Reshaping a minibinder against the putative gamma-glutamylcyclotransferase PH0828

The starting design is a 74-residue helical minibinder that lays its second and third helices against PH0828, a putative gamma-glutamylcyclotransferase from Archaea.

Starting design: MPATIEDLIEEAEELIRTAKRRPPEEFARALEDLLMKMQELVEREGDRIPEREWRRLVRLADRLLRRYPGYFRQ

Target: MSYKEKSVRIAVYGTLRKGKPLHWYLKGAKFLGEDWIEGYQLYFEYLPYAVKGKGKLKVEVYEVDKETFERINEIEIGTGYRLVEVSTKFGKAFLWEWGSKPRGKRIKSGDFDEIR

This is the structural model for those sequences.
């Protein structure tokens, strides 16, 4: 019997993006595309921080299986991010925002790809 | 020479074995190196990576990241 597993849509803006150190978590995930979402400012010191505020944020949107979602969520929560849902042009997606004061320099473009 | 999947599994196992004995900064650098090599492996080899070994490497890396959150702030 062929059984569809539920997938979870996520929007990633930082270390999980293509070419970034944790992107391997998304091996095998379905890439839906890129989007810009409003209502966030991006900061960076050693980690990228998306905090609520006037601005825009570049995201990559993926569908991942539930196991992958849970692994990422545990690490993000443990680091200090919090899970929220955002609207993207591919539908609603989960995103890990920073719920505290950000550190470092603002990336005014909102695009973490500027960081090598 | 690019690291193989076997090289990376060995690196991950070594990091797990030695984590308590390493200075925190040294451990953070080694973990960051491992994670970048994993990404490079995926980019280089893609679907040719044997699935069983990949799942093992991911479990080891996940263990390291879960036990030592915040390494990326180093």

The binder's Leu35, Met38, Trp54, Val58, Ala61 and Leu65 gather around target Trp24. Nearby, binder Met36 rests on target Pro21, while binder Asp62 and Arg66 make polar links to target Tyr25 and Glu74, respectively. All structures and binding effects here are computed predictions, with no experiment behind them. Each variant is compared with the baseline, the best design so far, and every swap is in the binder.

What happens with asparagine in place of Pro69, in the third helix?

Result: Predicted binding is essentially unchanged, and the baseline keeps proline. Where proline only grazes target Gly78 and Thr79, asparagine leans on Thr79 and hydrogen bonds to it. A new hydrogen bond need not pay, perhaps because both partners give up bonds to water to form it.

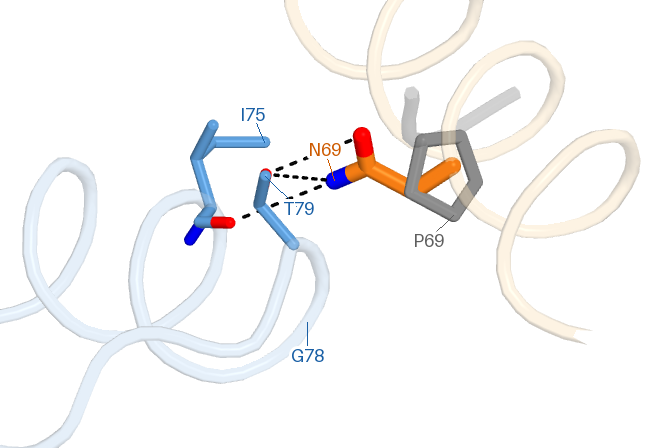
Asparagine (orange) in place of Pro69 (gray), with target Ile75, Gly78 and Thr79 in blue. Only one of the repeated predictions is pictured each time, with dashes for its possible hydrogen bonds; the text counts only contacts that most of the models share.

How does leucine fare in place of Met38, in the second helix?

Result: The variant comes out behind in the prediction and is dropped. Both side chains touch target Trp24, and binder Leu65 even gains contact with target Leu22, so the contacts do not explain the loss. Flexible, unbranched methionine may follow the tryptophan ring more closely.

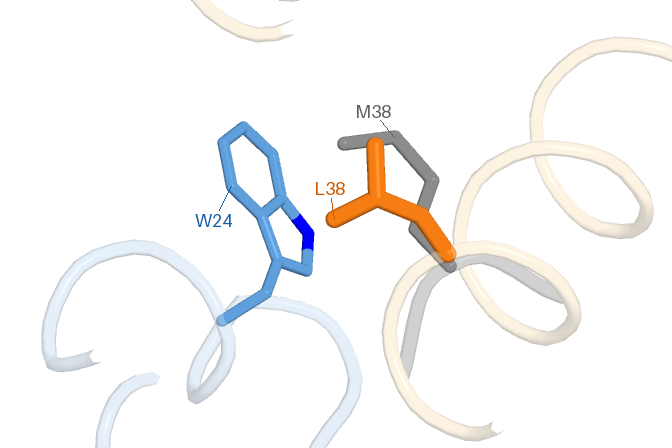
Leucine in place of Met38, beside target Trp24.

What does alanine do in place of Asp62, in the third helix?

Result: Predicted binding is reduced, so aspartate stays. Alanine touches target Ile75 but gives up the hydrogen bond to target Tyr25 and the contact with target Arg71. Binder Arg59 also now lies close to that arginine. The acid probably serves both as a hydrogen bond acceptor and as a counterweight to these positive charges.

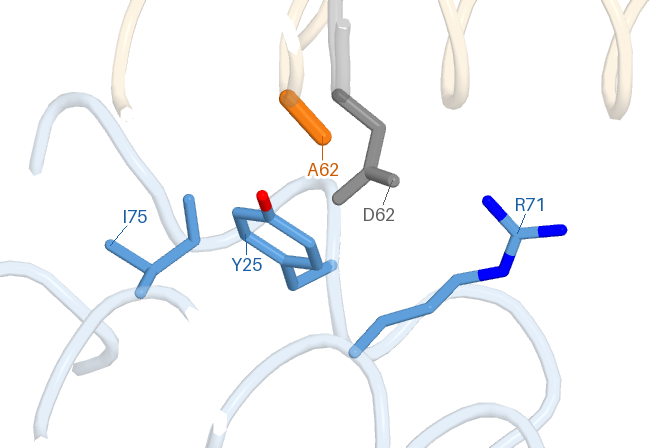
Alanine in place of Asp62, with target Tyr25, Arg71 and Ile75.

What about phenylalanine in place of Met38?

Result: The calculation disfavors it, and methionine remains. The ring still meets target Trp24, but the binder shifts. Its Val58 and Leu65 lose Trp24, while its Leu35 and Leu65 pick up target Pro21 and Leu22, respectively. A rigid, bulkier side chain seems to pry its neighbors off the tryptophan.

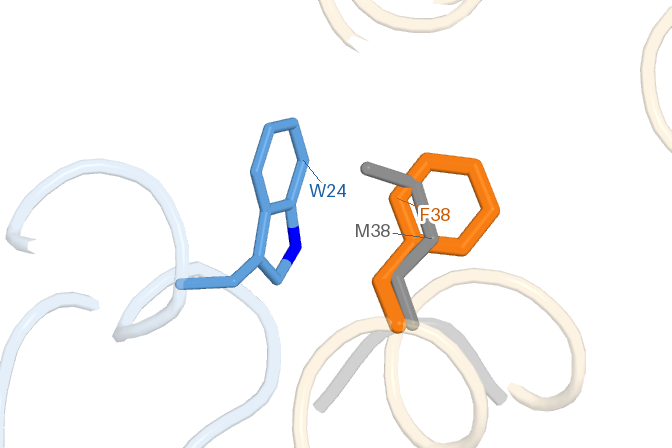
Phenylalanine in place of Met38, beside target Trp24.

What follows from methionine in place of Arg73, at the end of the third helix?

Result: The swap is predicted to be tolerated, without displacing the baseline. Arginine lies against target Tyr46, whereas methionine reaches target Leu22, Ile75 and Glu76. The backbone of binder Gln74 gains a hydrogen bond to target Thr15, and binder Asp62 loses touch with target Arg71. These exchanges appear to balance out.

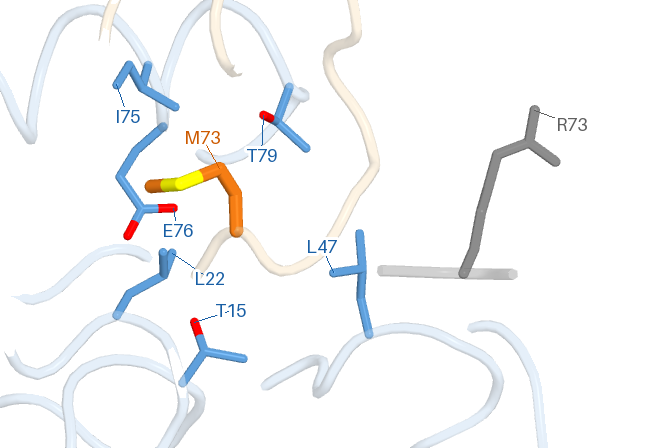
Methionine in place of Arg73, with the old binder overlaid on the new pose, among target Thr15, Leu22, Leu47, Ile75, Glu76 and Thr79.

How does the design respond to lysine in place of Ala61, in the third helix?

Result: The predicted effect is strongly negative, and the swap is discarded. Alanine sits against target Trp24. The variant cannot be placed reliably on the target, so its contacts are unknown, but a long, charged side chain is likely a poor fit for this nonpolar cluster.

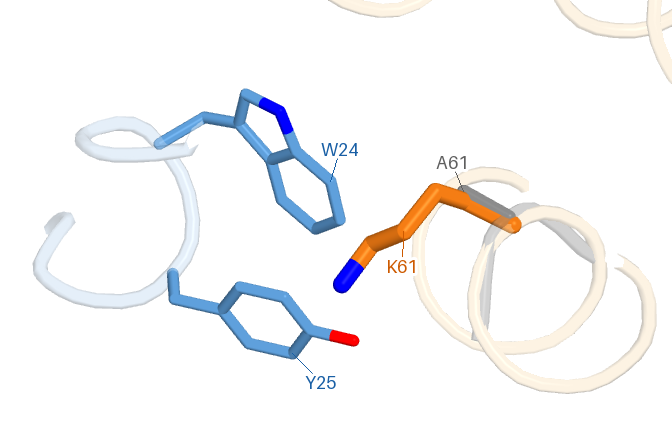
Lysine in place of Ala61, overlaid on the earlier design's pose, with target Trp24 and Tyr25.

What is the effect of glutamate in place of Gln39, in the second helix?

Result: Predicted binding is improved, making this the new baseline. Glutamate keeps the contact with target His23 and adds target Gly19, though glutamine's hydrogen bond to the target Trp24 backbone is absent in this model. The binder resettles, bringing its Leu35, Leu65 and Arg73 against target Pro21, Leu22 and Thr79, respectively, while its Asp62 leaves target Arg71. The gain may owe as much to this new seating as to the charge.

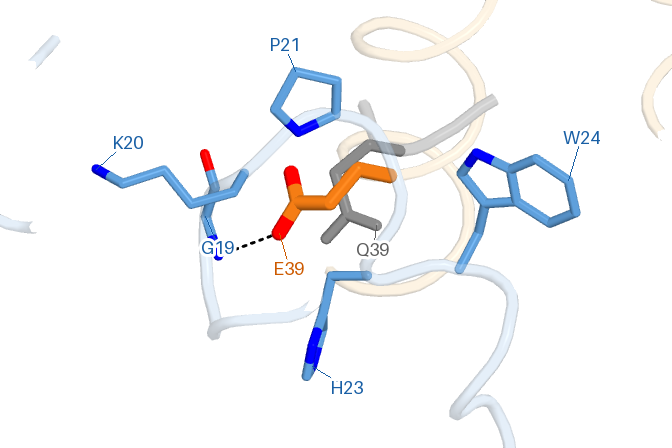
Glutamate in place of Gln39, with target Gly19, Lys20, Pro21, His23 and Trp24.

What happens with isoleucine in place of Met38, together with aspartate in place of Tyr71 in the third helix?

Result: The pair is disfavored by the calculation, and neither swap is kept. Isoleucine still touches target Trp24, while aspartate loses tyrosine's faint contact with target Leu47. Binder Val58 gains target Arg71, and binder Arg73 loses target Thr79. A preference for methionine would fit the earlier variants, but either swap could be responsible.

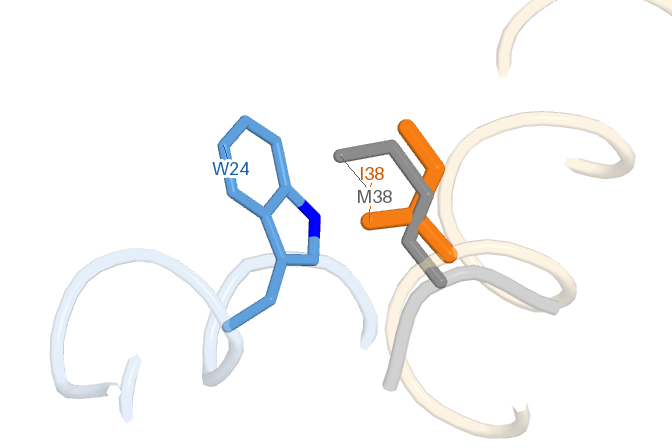
Isoleucine in place of Met38, beside target Trp24.

How does valine fare in place of Ile16, in the first helix?

Result: The prediction is about level, so the baseline stands. Neither side chain makes lasting contact with the target, and trimming one carbon away from the interface appears to matter little.

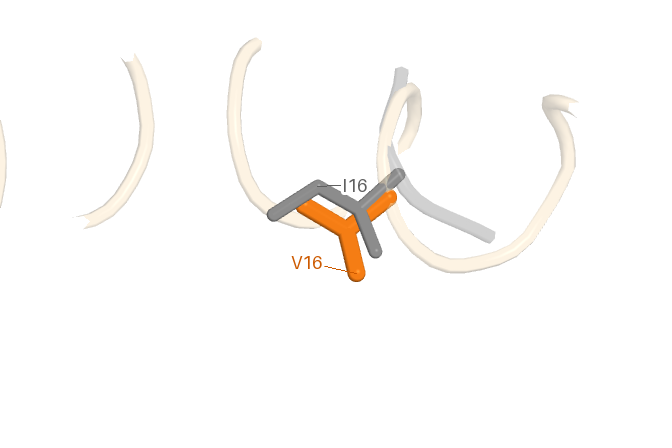
Valine in place of Ile16, with no target residue near enough to show.

What does aspartate do in place of Met36, in the second helix?

Result: It is predicted to be severely damaging, and methionine is retained. Methionine covers target Pro21, which aspartate scarcely reaches, and a new contact between binder Val58 and target Arg71 does not compensate. Proline's nonpolar ring probably needs a greasy partner, a role that a short, charged side chain fills badly.

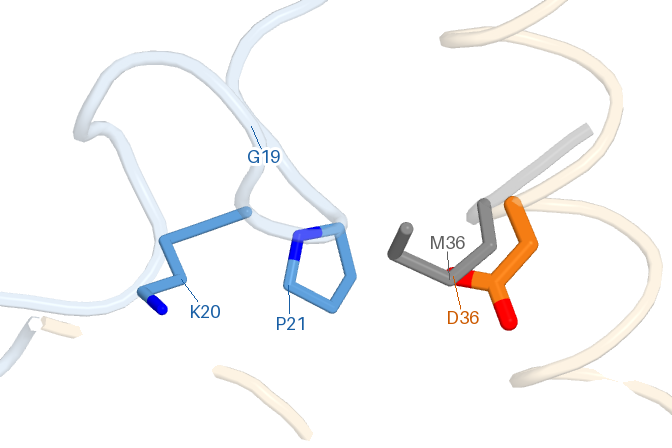
Aspartate in place of Met36, with target Gly19, Lys20 and Pro21.

What about glutamate in place of Asp62?

Result: This variant comes out ahead in the prediction and becomes the baseline. Glutamate preserves the hydrogen bond to target Tyr25, lies against both Tyr25 and target Arg71, and forms a salt bridge with the arginine. One extra methylene apparently lets the acid serve both partners. Elsewhere, binder Arg73 and Gln74 gain contact with target Glu76 and Trp96, while binder Leu65 and Arg66 lose their packing against target Tyr25 and Glu74.

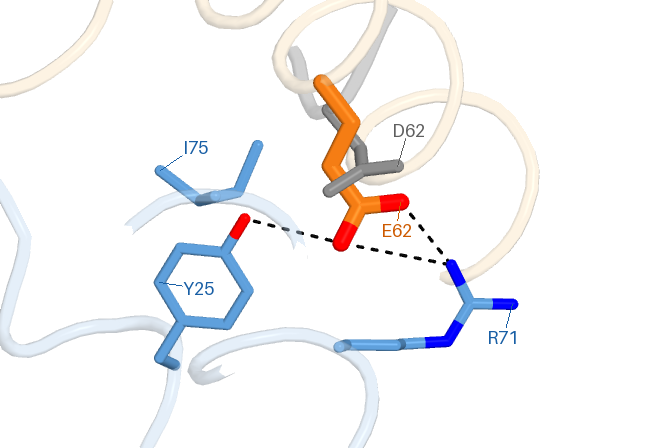
Glutamate in place of Asp62, with target Tyr25, Arg71 and Ile75.

What follows from aspartate in place of Arg59, in the third helix?

Result: The predicted effect is neutral, and the swap is not adopted. A like-charge pairing with target Arg71 becomes a salt bridge. However, binder Arg55 now approaches Arg71 while forming its own bridge to target Glu67. The repulsion may simply have moved, and exposed salt bridges often contribute little.

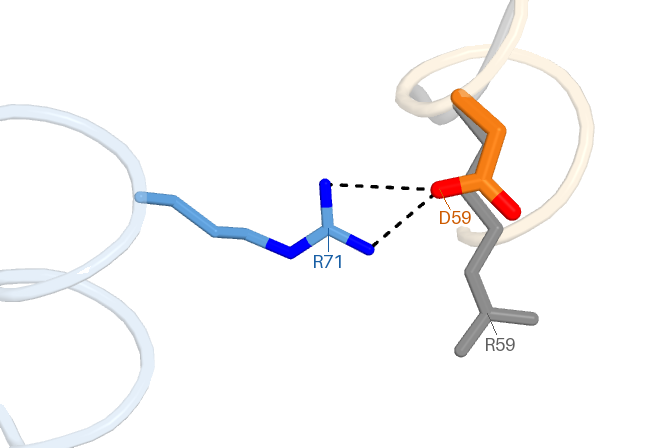
Aspartate in place of Arg59, beside target Arg71.

How does the design respond to asparagine in place of Pro69 plus leucine in place of Phe72, both late in the third helix?

Result: The combination is predicted to be advantageous, and both swaps enter the baseline. Asparagine settles against target Gly78 and Thr79, hydrogen bonding to the threonine that proline only brushes. Leucine gives up phenylalanine's contacts with target Pro21 and Leu22 and just skims target Leu47, Thr79 and Arg103. Binder Glu62 and Leu65 gain target Ile75, and binder Arg73 trades its links to target Thr15 and Ile75 for a hydrogen bond to the Gly78 backbone. Asparagine alone is neutral in the starting design, but neither swap is tested singly on this baseline, so the credit belongs to the pair.

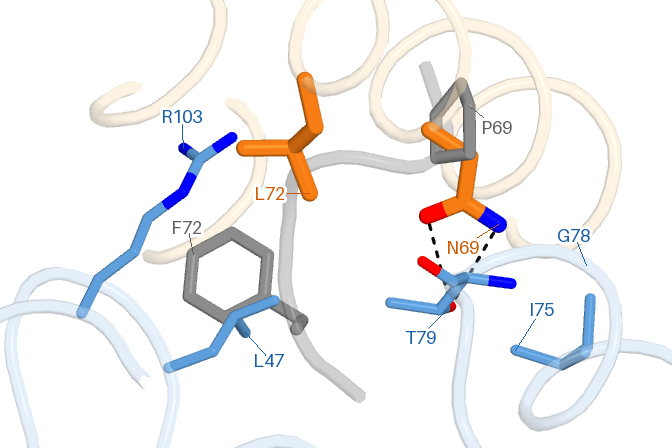
Asparagine and leucine in place of Pro69 and Phe72, with the old binder overlaid on the new pose, among target Leu47, Ile75, Gly78, Thr79 and Arg103.

What is the effect of phenylalanine in place of Glu32, in the second helix?

Result: The calculation favors it, and it is carried forward. Glutamate hardly meets target Pro21, whereas phenylalanine rests against it, and binder Glu39 regains contact with target Gly19. Aromatic rings often pair well with proline, which plausibly accounts for the gain.

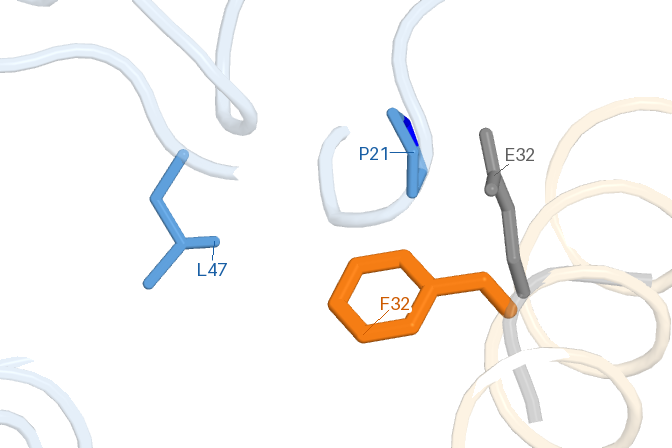
Phenylalanine in place of Glu32, with target Pro21 and Leu47.

What happens with phenylalanine in place of Ala61 and histidine in place of Arg73?

Result: Predicted binding is sharply reduced, and both are dropped. Phenylalanine meets target Leu22 instead of Trp24, and histidine loses the hydrogen bond to target Gly78 without finding a stable partner. The binder moves: its Leu35, Met36 and Glu39 lose target Trp24, Lys20 and Gly19, respectively, though its Glu39 and Leu72 find target Pro21 and Trp98. Crowding at binder position 61 would agree with the lysine variant, but histidine's share cannot be separated.

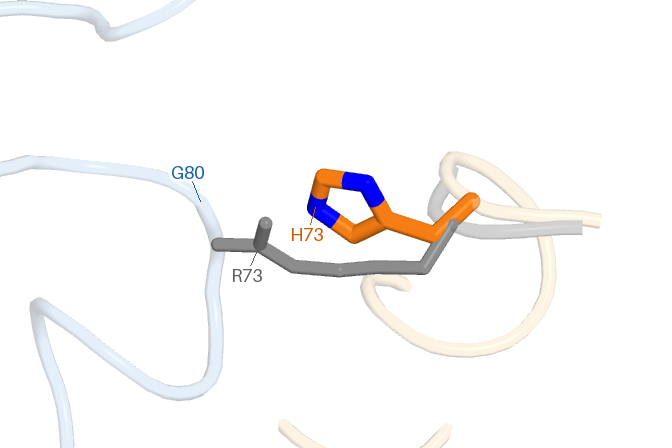
Histidine in place of Arg73, with the old binder overlaid on the new pose, near target Gly80.

What about arginine in place of Asp47, in the loop before the third helix, with tyrosine in place of Val58 within that helix?

Result: The variant falls far behind in the prediction and is set aside. Arginine loses aspartate's slight contact with target Lys27. Tyrosine touches target Leu22, Trp24 and Tyr25, hydrogen bonds to the target Pro21 backbone, and bonds to Tyr25 through its own backbone, where valine meets only Trp24. Yet the binder shifts toward target Tyr46, with its Phe32 losing target Pro21 and its Leu35 losing target Leu22 and Trp24. The large ring may win its contacts at its neighbors' expense, although neither swap is isolated.

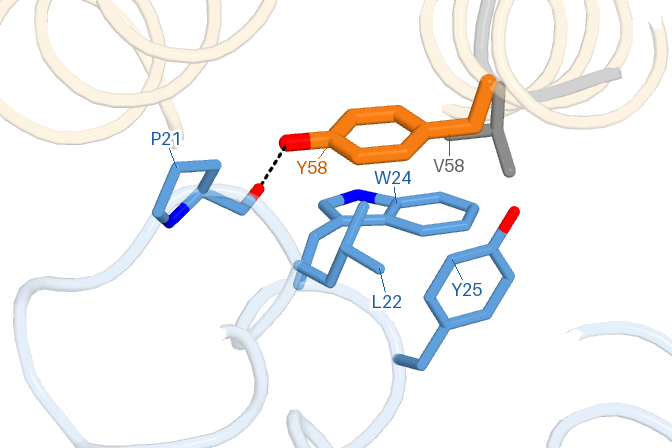
Tyrosine in place of Val58, with the old binder overlaid on the new pose, among target Pro21, Leu22, Trp24 and Tyr25.

How does aspartate fare in place of Glu39?

Result: Predicted binding is about the same, so glutamate stays. In this baseline, glutamate touches target Gly19 and His23 and hydrogen bonds to the target Trp24 backbone. The shorter acid keeps only His23, suggesting that the charge or that contact matters more than the hydrogen bond.

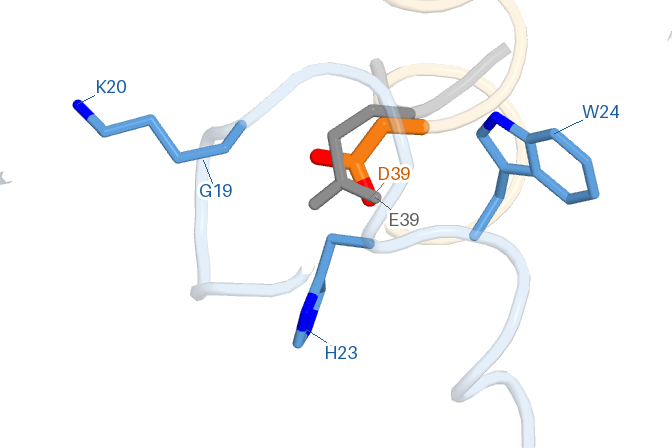
Aspartate in place of Glu39, with target Gly19, Lys20, His23 and Trp24.

The best design overall carries Phe32, Glu39, Glu62, Asn69 and Leu72. It comes out far ahead of the start in the prediction, and its interface is modelled with confidence.

Final design: MPATIEDLIEEAEELIRTAKRRPPEEFARALFDLLMKMEELVEREGDRIPEREWRRLVRLAERLLRRYNGYLRQ

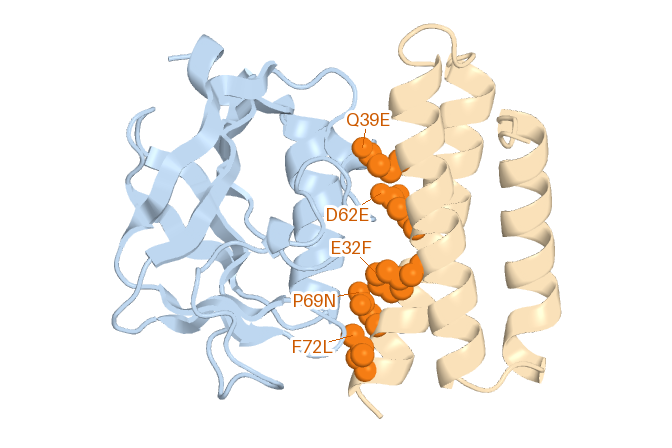
The final complex, with the target pale blue, the binder pale orange and side chains that differ from the start as orange spheres.

Against this target, the predictions favor a close nonpolar fit around its Trp24, supplied by binder Leu35, Met38, Val42, Trp54, Val58 and Ala61, with binder Leu65 spanning target Leu22 and Ile75. Methionine is preferred to leucine or phenylalanine at binder position 38. Target Pro21 is best served by hydrophobic cover, here from binder Phe32, Leu35 and Met36.

Around that core, the predictions favor an acid of either length at binder position 39, beside target His23, and glutamate at binder position 62, long enough to engage both target Tyr25 and Arg71. Binder Asn69, facing target Thr79, is favored in company with Leu72. Extra hydrogen bonds or salt bridges alone do not ensure a predicted gain. The calculations argue against removing the acid at binder position 62, against aspartate at 36 or lysine at 61 and, less certainly because the swaps come in pairs, against bulky rings at 58 and 61.